Scientist: Which surface does this binder cover? The target is a Lactobacillus flavodoxin: MTNTLVAYYSLTGNTKKIANEISKVIGSNLFEITVAADTFPNGMFETADVAKEQRKTGNLPSLTSHIPEMSSYDKIIVAGPNWSGAVATPVVSFLKDIQGFAEQIISINTSVGQNDNLYNEDFREQANDLNVVLTVNNDAEKAIDYLK
The starting design is a 94-residue minibinder: MLDMSLDEALDELKRRGMFDDLIPAYVEKIAKTLGISPEEAVQLLLIAYILYQAGYSKKDIVEILAEVLEKSGINTSSSKIDVIKKLKAIFGVD

In silico complex, binder last:
């Protein structure tokens, strides 16, 4: 019996839509990665600056959502927005908080325009020792197909 | 304006480091608020982001964007004063 968790972070709702779609199709539990409400300012110029400073200093936001017991899952789908070729800082925090999970990780990012490999490379780096078995861009169907 | 396609401007915004989540939200907001096309909106957004990266204040960016709209002959159905007010609201200028 496979037991999959869909964990996601979404700033504007695009990633949330894909994560919900996958969770409904596969019948998985859904976990929202959340941070304090004032972590990111309300402005396009300022939001990118805050996230870049967090990555530069290593002062990543702490999660406000409680990570569920991981021992029952054999796969985790980690969905997040593509932040200019980088993993969103709340997702980096999540990956750090789940170090020690020995089963499979699937990465999904949401992006616009032409796909790039920079997010996937950063995700594998931030995942460290986690077992990343698949990375997909904007493709809920490919992730669902892999789980079958 | 910059004489770019929608896709070219989107790719340039991403290459310059604007977050993918924010691009469609701001393009839609600009297009609807000013009554201009998505193609025109994405070019304004790119100009704004270039100016921001060059160190311009948000206040100066708003005034430059209003001038760009006027010189490009884009009909916003608004006076220049109203365009500046709308741009200030979009970009968070007091």
């Amino acid at each position: 019996m496979t037991n999959t968790l869909v964990a996601y972070y979404s700033l504007t709702g695009n990633t949330k839509k894909i994560a919900n779609e996958i969770s409904k199709v596969i019948g998985s539990n859904l976990f929202e990665i959340t941070v304090a409400a004032d972590t990111f300012p309300n402005g396009m110029f300022e939001t990118a600056d805050v996230a870049k400073e967090q990555r530069k200093t290593g002062n990543l936001p702490s999660l406000t959502s409680h990570i569920p017991e991981m021992s029952s899952y054999d796969k985790i789908i980690v969905a997040g927005p593509n932040w200019s070729g980088a993993v969103a800082t709340p997702v980096v925090s999540f990956l750090k908080d789940i170090q020690g999970f020995a089963e499979q990780i699937i990465s999904i990012n949401t992006s616009v325009g032409q796909n790039d490999n920079l997010y996937n490379e950063d995700f594998r780096e931030q995942a460290n020792d986690l077992n990343v078995v698949l990375t997909v861009n904007n493709d809920a169907e490919k992730a669902i197909d892999y789980l079958k | 304006m910059l004489d770019m396609s929608l896709d070219e401007a989107l790719d340039e915004l991403k290459r310059r480091g604007m977050f993918d989540d924010l691009i469609p939200a701001y393009v839609e907001k600009i297009a609807k608020t000013l009554g201009i096309s998505p193609e025109e909106a994405v070019q304004l957004l790119l100009i704004a982001y270039i100016l921001y990266q060059a160190g311009y204040s948000k206040k100066d960016i708003v005034e430059i964007l209003a001038e760009v709209l006027e010189k490009s002959g884009i009909n916003t159905s608004s006076s220049k004063i109203d365009v500046i007010k709308k741009l200030k609201a979009i970009f968070g200028v007091d």

Colleague: It covers a helical patch around the target's M44 and F45, and neighbouring loops bearing T12, W83 and V112 to Q114. Every structure and effect here comes from a computer prediction of the interface, with nothing measured. Each mutant is built on the incumbent, the best design so far, and compared with it.

Scientist: Take F to D at position 19 with D to T at 21. The binder's F19 rests on the target's T47, A48, A51 and W83, and D21 on its T12 and P81. How well does this mutant bind?

Colleague: Probably far less well, and no reliable binding mode emerges. Putting a charge on a largely nonpolar patch may be costly, but either swap could be responsible.

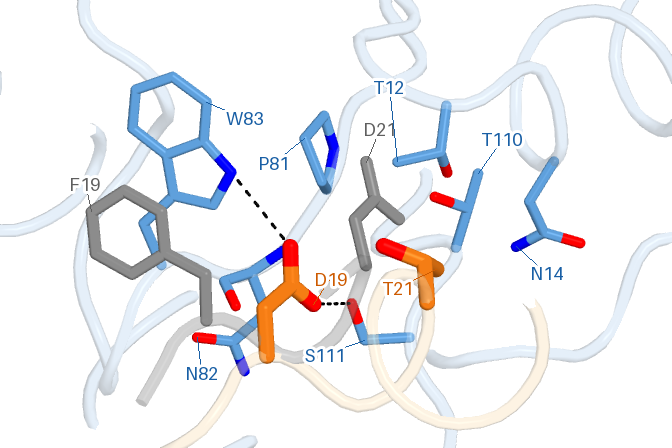
F to D at 19 and D to T at 21 near the target's T12, P81 and W83, with old side chains gray, new ones orange and target residues blue. The close-ups each come from a single predicted structure, whose polar contacts are dashed; the text goes by what most predictions agree on, which may be fewer bonds.

Scientist: Before I order L to V at position 45, where the leucine meets the target's M44, does it hurt binding?

Colleague: Yes, predicted binding suffers badly, with no dependable placement. Valine is shorter and less suited to a helix, so it may fail to reach the methionine or unsettle the binder's third helix.

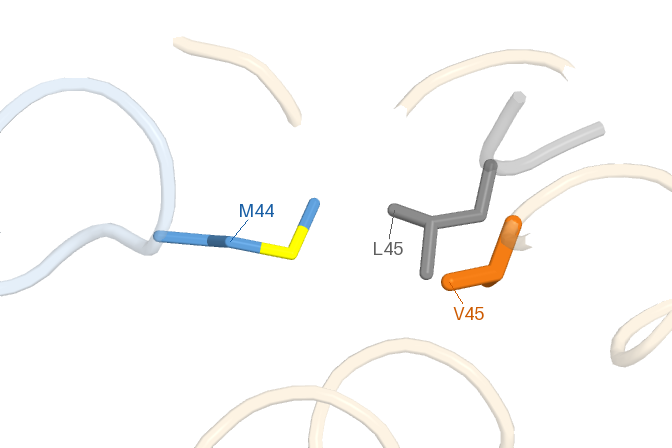
L to V at 45 beside the target's M44.

Scientist: The binder's A48, in that same helix, grazes the target's F45. How would you classify A to E at position 48?

Colleague: Strongly affinity-reducing in the prediction, leaving the docking uncertain. A carboxylate beside that ring would probably shed water without gaining a partner.

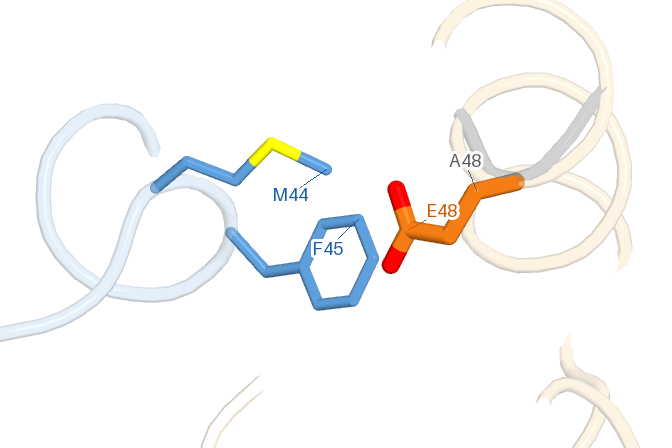
A to E at 48, laid onto the earlier design's pose, near the target's M44 and F45.

Scientist: And with A to V at position 48, beside the same ring, how well does it bind?

Colleague: Probably about as well as before. Valine reaches the target's M44 and F45, and the binder's Y49 picks up M44, but its F91 loses F45. The gains and loss may cancel.

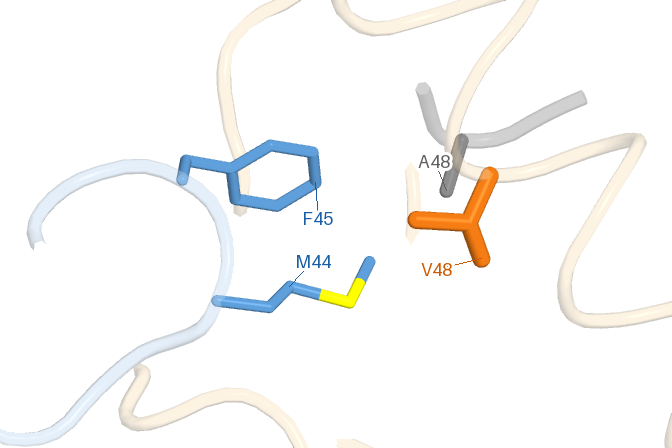
A to V at 48 beside the target's M44 and F45.

Scientist: Consider K to N at position 14, D to V at 21 and A to D at 48. K14 hydrogen-bonds to the target's backbone at V112 and Q114, D21 meets its T12 and P81, and position 48 skims its F45. Is binding hurt?

Colleague: Yes, severely by prediction, and no trustworthy complex forms. Another acid at 48 fits the glutamate result, though the other swaps may contribute.

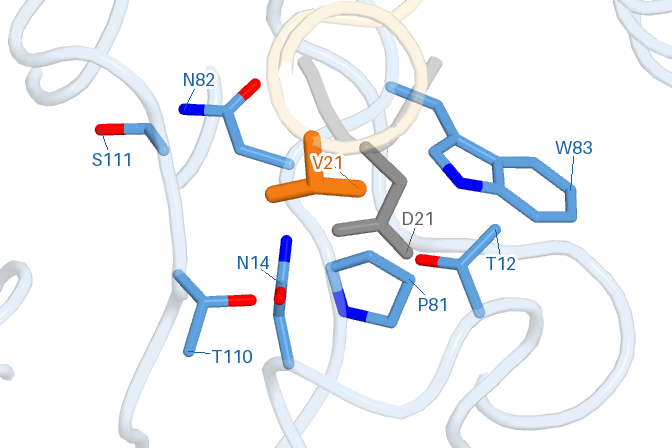
D to V at 21 near the target's T12, P81 and W83.

Scientist: The binder's D20 lies against the target's N82, S111 and V112, hydrogen-bonding to the V112 backbone. Classify D to T at position 20.

Colleague: Affinity-reducing, as modelled. Threonine only brushes N82 and S111. The binder's K14 also loses both hydrogen bonds, and its P24 leaves V112. The aspartate seems to hold this whole region against the target's loop.

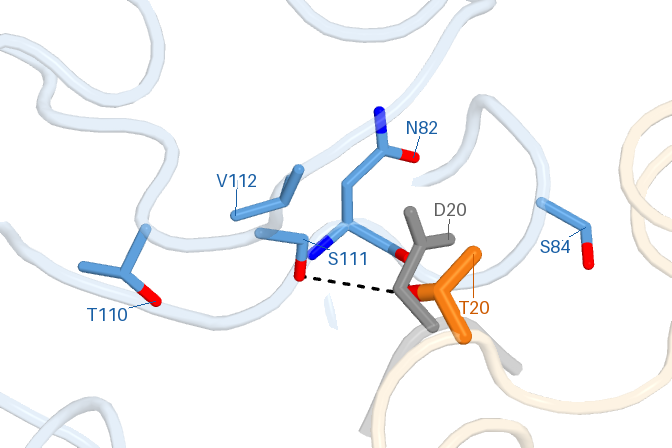
D to T at 20 among the target's N82, S111 and V112.

Scientist: What about A to P at position 48, where the alanine just reaches the target's F45? How well does that bind?

Colleague: Likely about as well as the incumbent. Proline keeps the same light contact. It often disrupts helices, yet this site seems to accept small nonpolar residues. The starting design remains the incumbent.

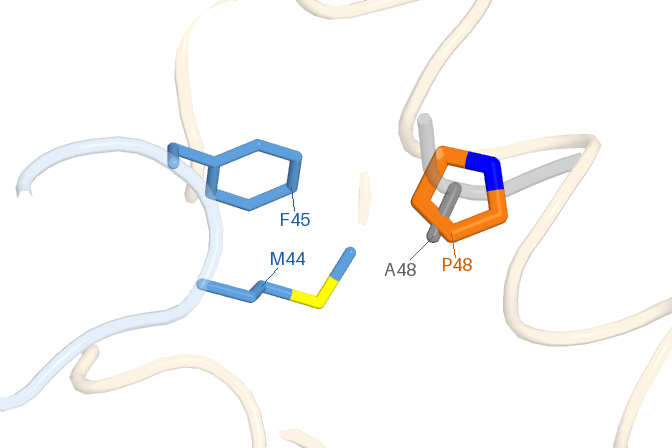
A to P at 48 near the target's M44 and F45.

Scientist: Take D to N at position 20, Y to V at 26 and Y to F at 49. D20 grips the target's V112 loop, Y26 touches its M44 and bonds to that backbone, and Y49 meets its F45. Would ordering this cost me binding?

Colleague: Yes, the predicted loss is large, with no convincing arrangement. A charge, an aromatic ring and both hydroxyls go together, so the cause can't be singled out.

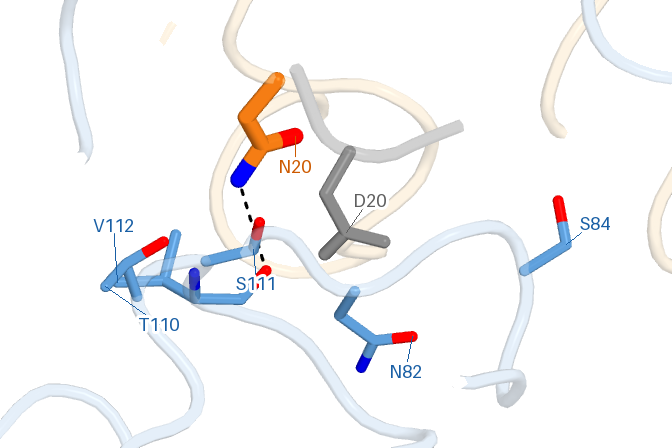
D to N at 20 near the target's N82, S111 and V112.

Scientist: Classify D to Q at position 11 with G to D at 92. The binder's D11 grazes the target's G113 and Q114, while G92 has no lasting contact.

Colleague: Affinity-enhancing in the prediction, so this becomes the incumbent. Q11 lies along the target's Q114 and hydrogen-bonds to its backbone, while D92 bonds to the backbone of G43. Both plausibly supply partners for exposed loop backbone, and either could account for the gain.

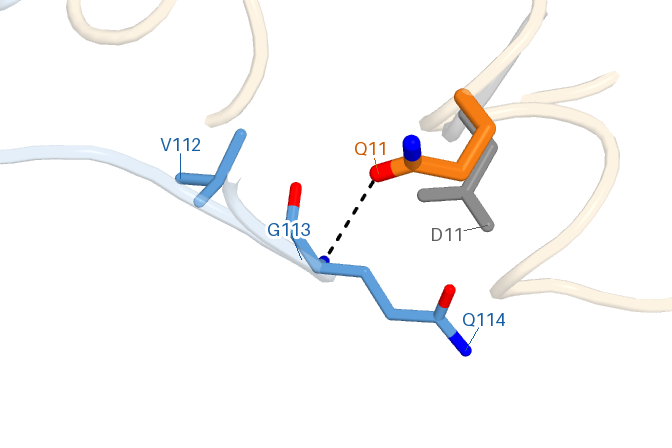
D to Q at 11 beside the target's V112, G113 and Q114.

Scientist: Next are K to V at position 14, D to L at 20 and A to S at 25. K14 and D20 hydrogen-bond to the target's loops around S84 and V112, and A25 brushes its T12. How well does the mutant bind?

Colleague: Probably less well. V14 only skims the target's S84, L20 touches S111 and V112 without hydrogen bonds, and S25 makes no stable contact. The binder's D21 also loses P81 and W83. Nonpolar side chains seem poor substitutes in this polar network.

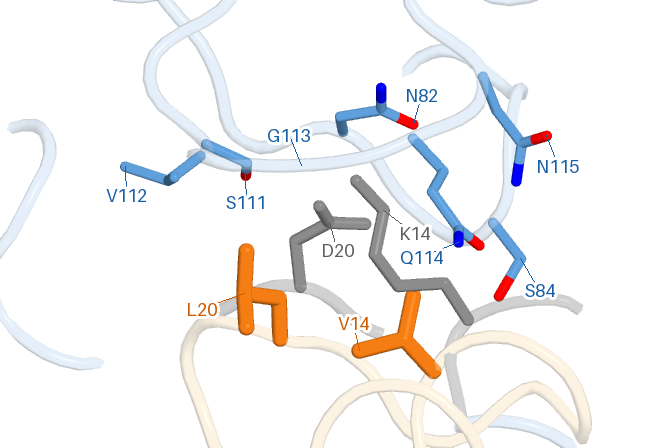
D to L at 20 and K to V at 14 near the target's N82, S84 and V112.

Scientist: The binder's R16 has only a glancing contact with the target's K52. Before I order R to Q at position 16, does it hurt?

Colleague: No, it is predicted to help, and the incumbent now carries it. Q16 is just as peripheral, but the binder's G17 backbone gains a hydrogen bond to K52, while its F19 loses T47 and its F91 loses M44. Removing a positive charge near a lysine may ease repulsion.

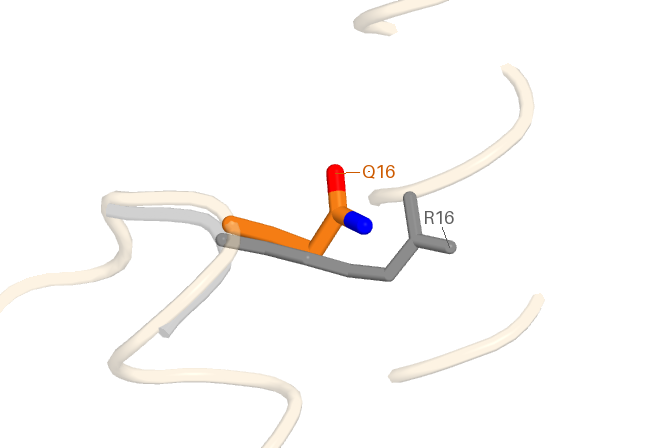
R to Q at 16, with no target residue close enough to be drawn.

Scientist: Classify L to M at position 10, K to S at 14 and F to P at 19. L10 has no regular contact, K14 bonds to the target's S84, V112 and Q114, and F19 covers its A48, A51, W83 and S84.

Colleague: Strongly affinity-enhancing, as computed, and all three swaps carry forward. M10 reaches the target's V112, S14 keeps the backbone bond to S84 and touches Q114, and P19 retains A48 and W83. The binder's Q11 now hydrogen-bonds to the V112 backbone, though the G17 bond to K52 and the P24 contact with V112 disappear. Serine may make room for Q11 and proline may stiffen the binder's loop, but no swap is isolated.

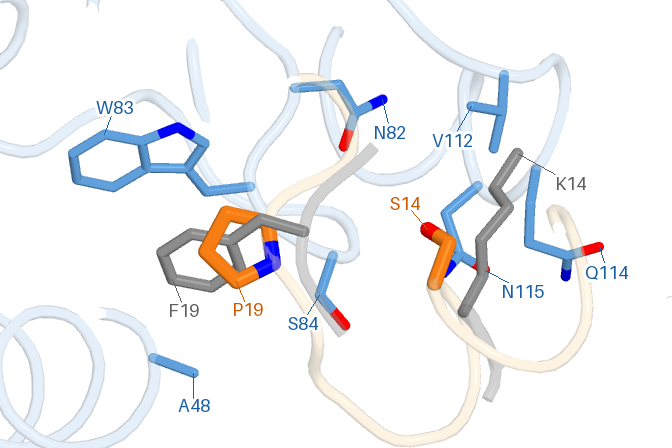
F to P at 19 and K to S at 14 near the target's A48, W83, S84 and Q114.

Scientist: Take S to K at position 14, L to Y at 22 and K to R at 58. S14 meets the target's S84 and Q114, L22 sits among its L11, M44 and T47, and K58 forms a salt bridge with its E46. How well does it bind?

Colleague: Probably much less well, with no credible fit. Tyrosine may overfill the leucine's niche. Lysine served at 14 earlier, but its neighbours have changed, so the blame stays open.

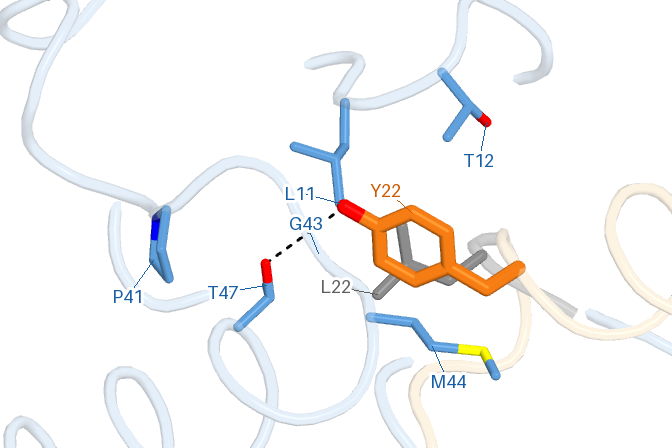
L to Y at 22 among the target's L11, M44 and T47.

Scientist: Suppose I order Q to H at position 11 and Y to F at both 26 and 49. Q11 lines the target's V112 to Q114, Y26 touches its M44 and bonds to the N42 backbone, and Y49 meets its F45. Does binding suffer?

Colleague: Yes, it is expected to. H11 keeps the bond to the target's V112 but loses G113. Both rings stay in contact, yet F26 cannot bond to N42. The binder's L22 also leaves M44, and its D92 comes close to the target's like-charged E46. Any of these might contribute.

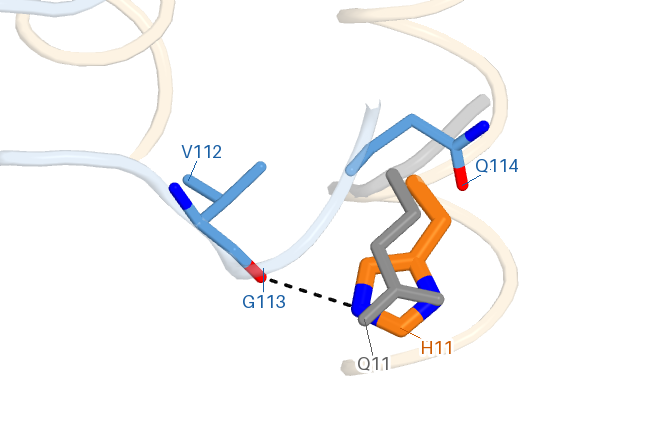
Q to H at 11 beside the target's V112, G113 and Q114.

Scientist: Classify D to S at position 21, P to N at 24 and Y to F at 49. D21 contacts the target's T12, P81 and W83, P24 grazes its V112, and Y49 rests on its F45.

Colleague: Predicted to be affinity-reducing. S21 keeps the hydrogen bonds to the target's T12 and W83 and touches L11, but loses P81. N24 and F49 keep their predecessors' contacts, while the binder's M18 and L45 slip off F45. These shifts don't clearly explain the drop.

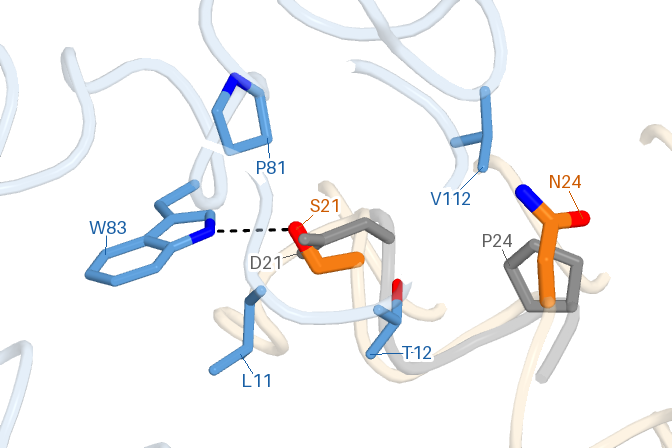
D to S at 21 and P to N at 24 near the target's T12, W83 and V112.

Scientist: Which design comes out best?

Colleague: The incumbent with M10, Q11, S14, Q16, P19 and D92, predicted to bind far better than the start: MLDMSLDEAMQELSRQGMPDDLIPAYVEKIAKTLGISPEEAVQLLLIAYILYQAGYSKKDIVEILAEVLEKSGINTSSSKIDVIKKLKAIFDVD

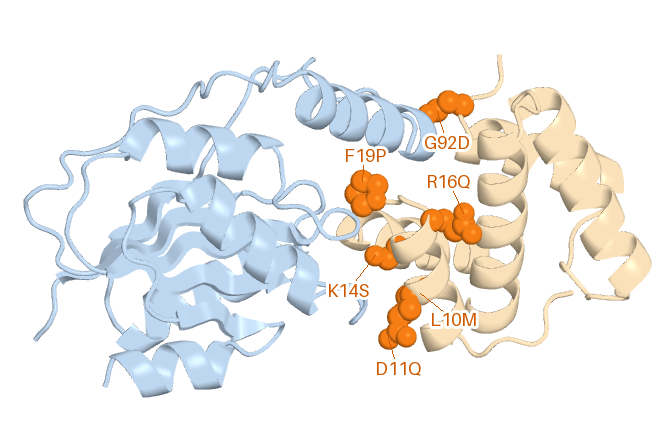
The whole final complex, target pale blue and binder pale orange, with side chains that differ from the start as orange spheres.

Scientist: So what does this target want from a binder?

Colleague: The predictions favor nonpolar and aromatic cover for the target's M44 and F45, supplied by the binder's M18, L22, Y26, L45, Y49, Y52 and F91, with K58 pairing with the target's E46. On the target's loops they favor hydrogen bonding, often to backbone, from the binder's Q11, S14, D20 and D21. Nearby, they favor M10 against the target's V112, P19 against its W83, and glutamine over arginine at binder position 16.

They argue against shortening the binder's L45, replacing D20, or putting an acid at 48, where alanine, valine and proline do about equally well. Mutants that change the binder's D21, L22, Y26 or Y49 also fare worse, but always alongside other swaps, so those preferences are less certain.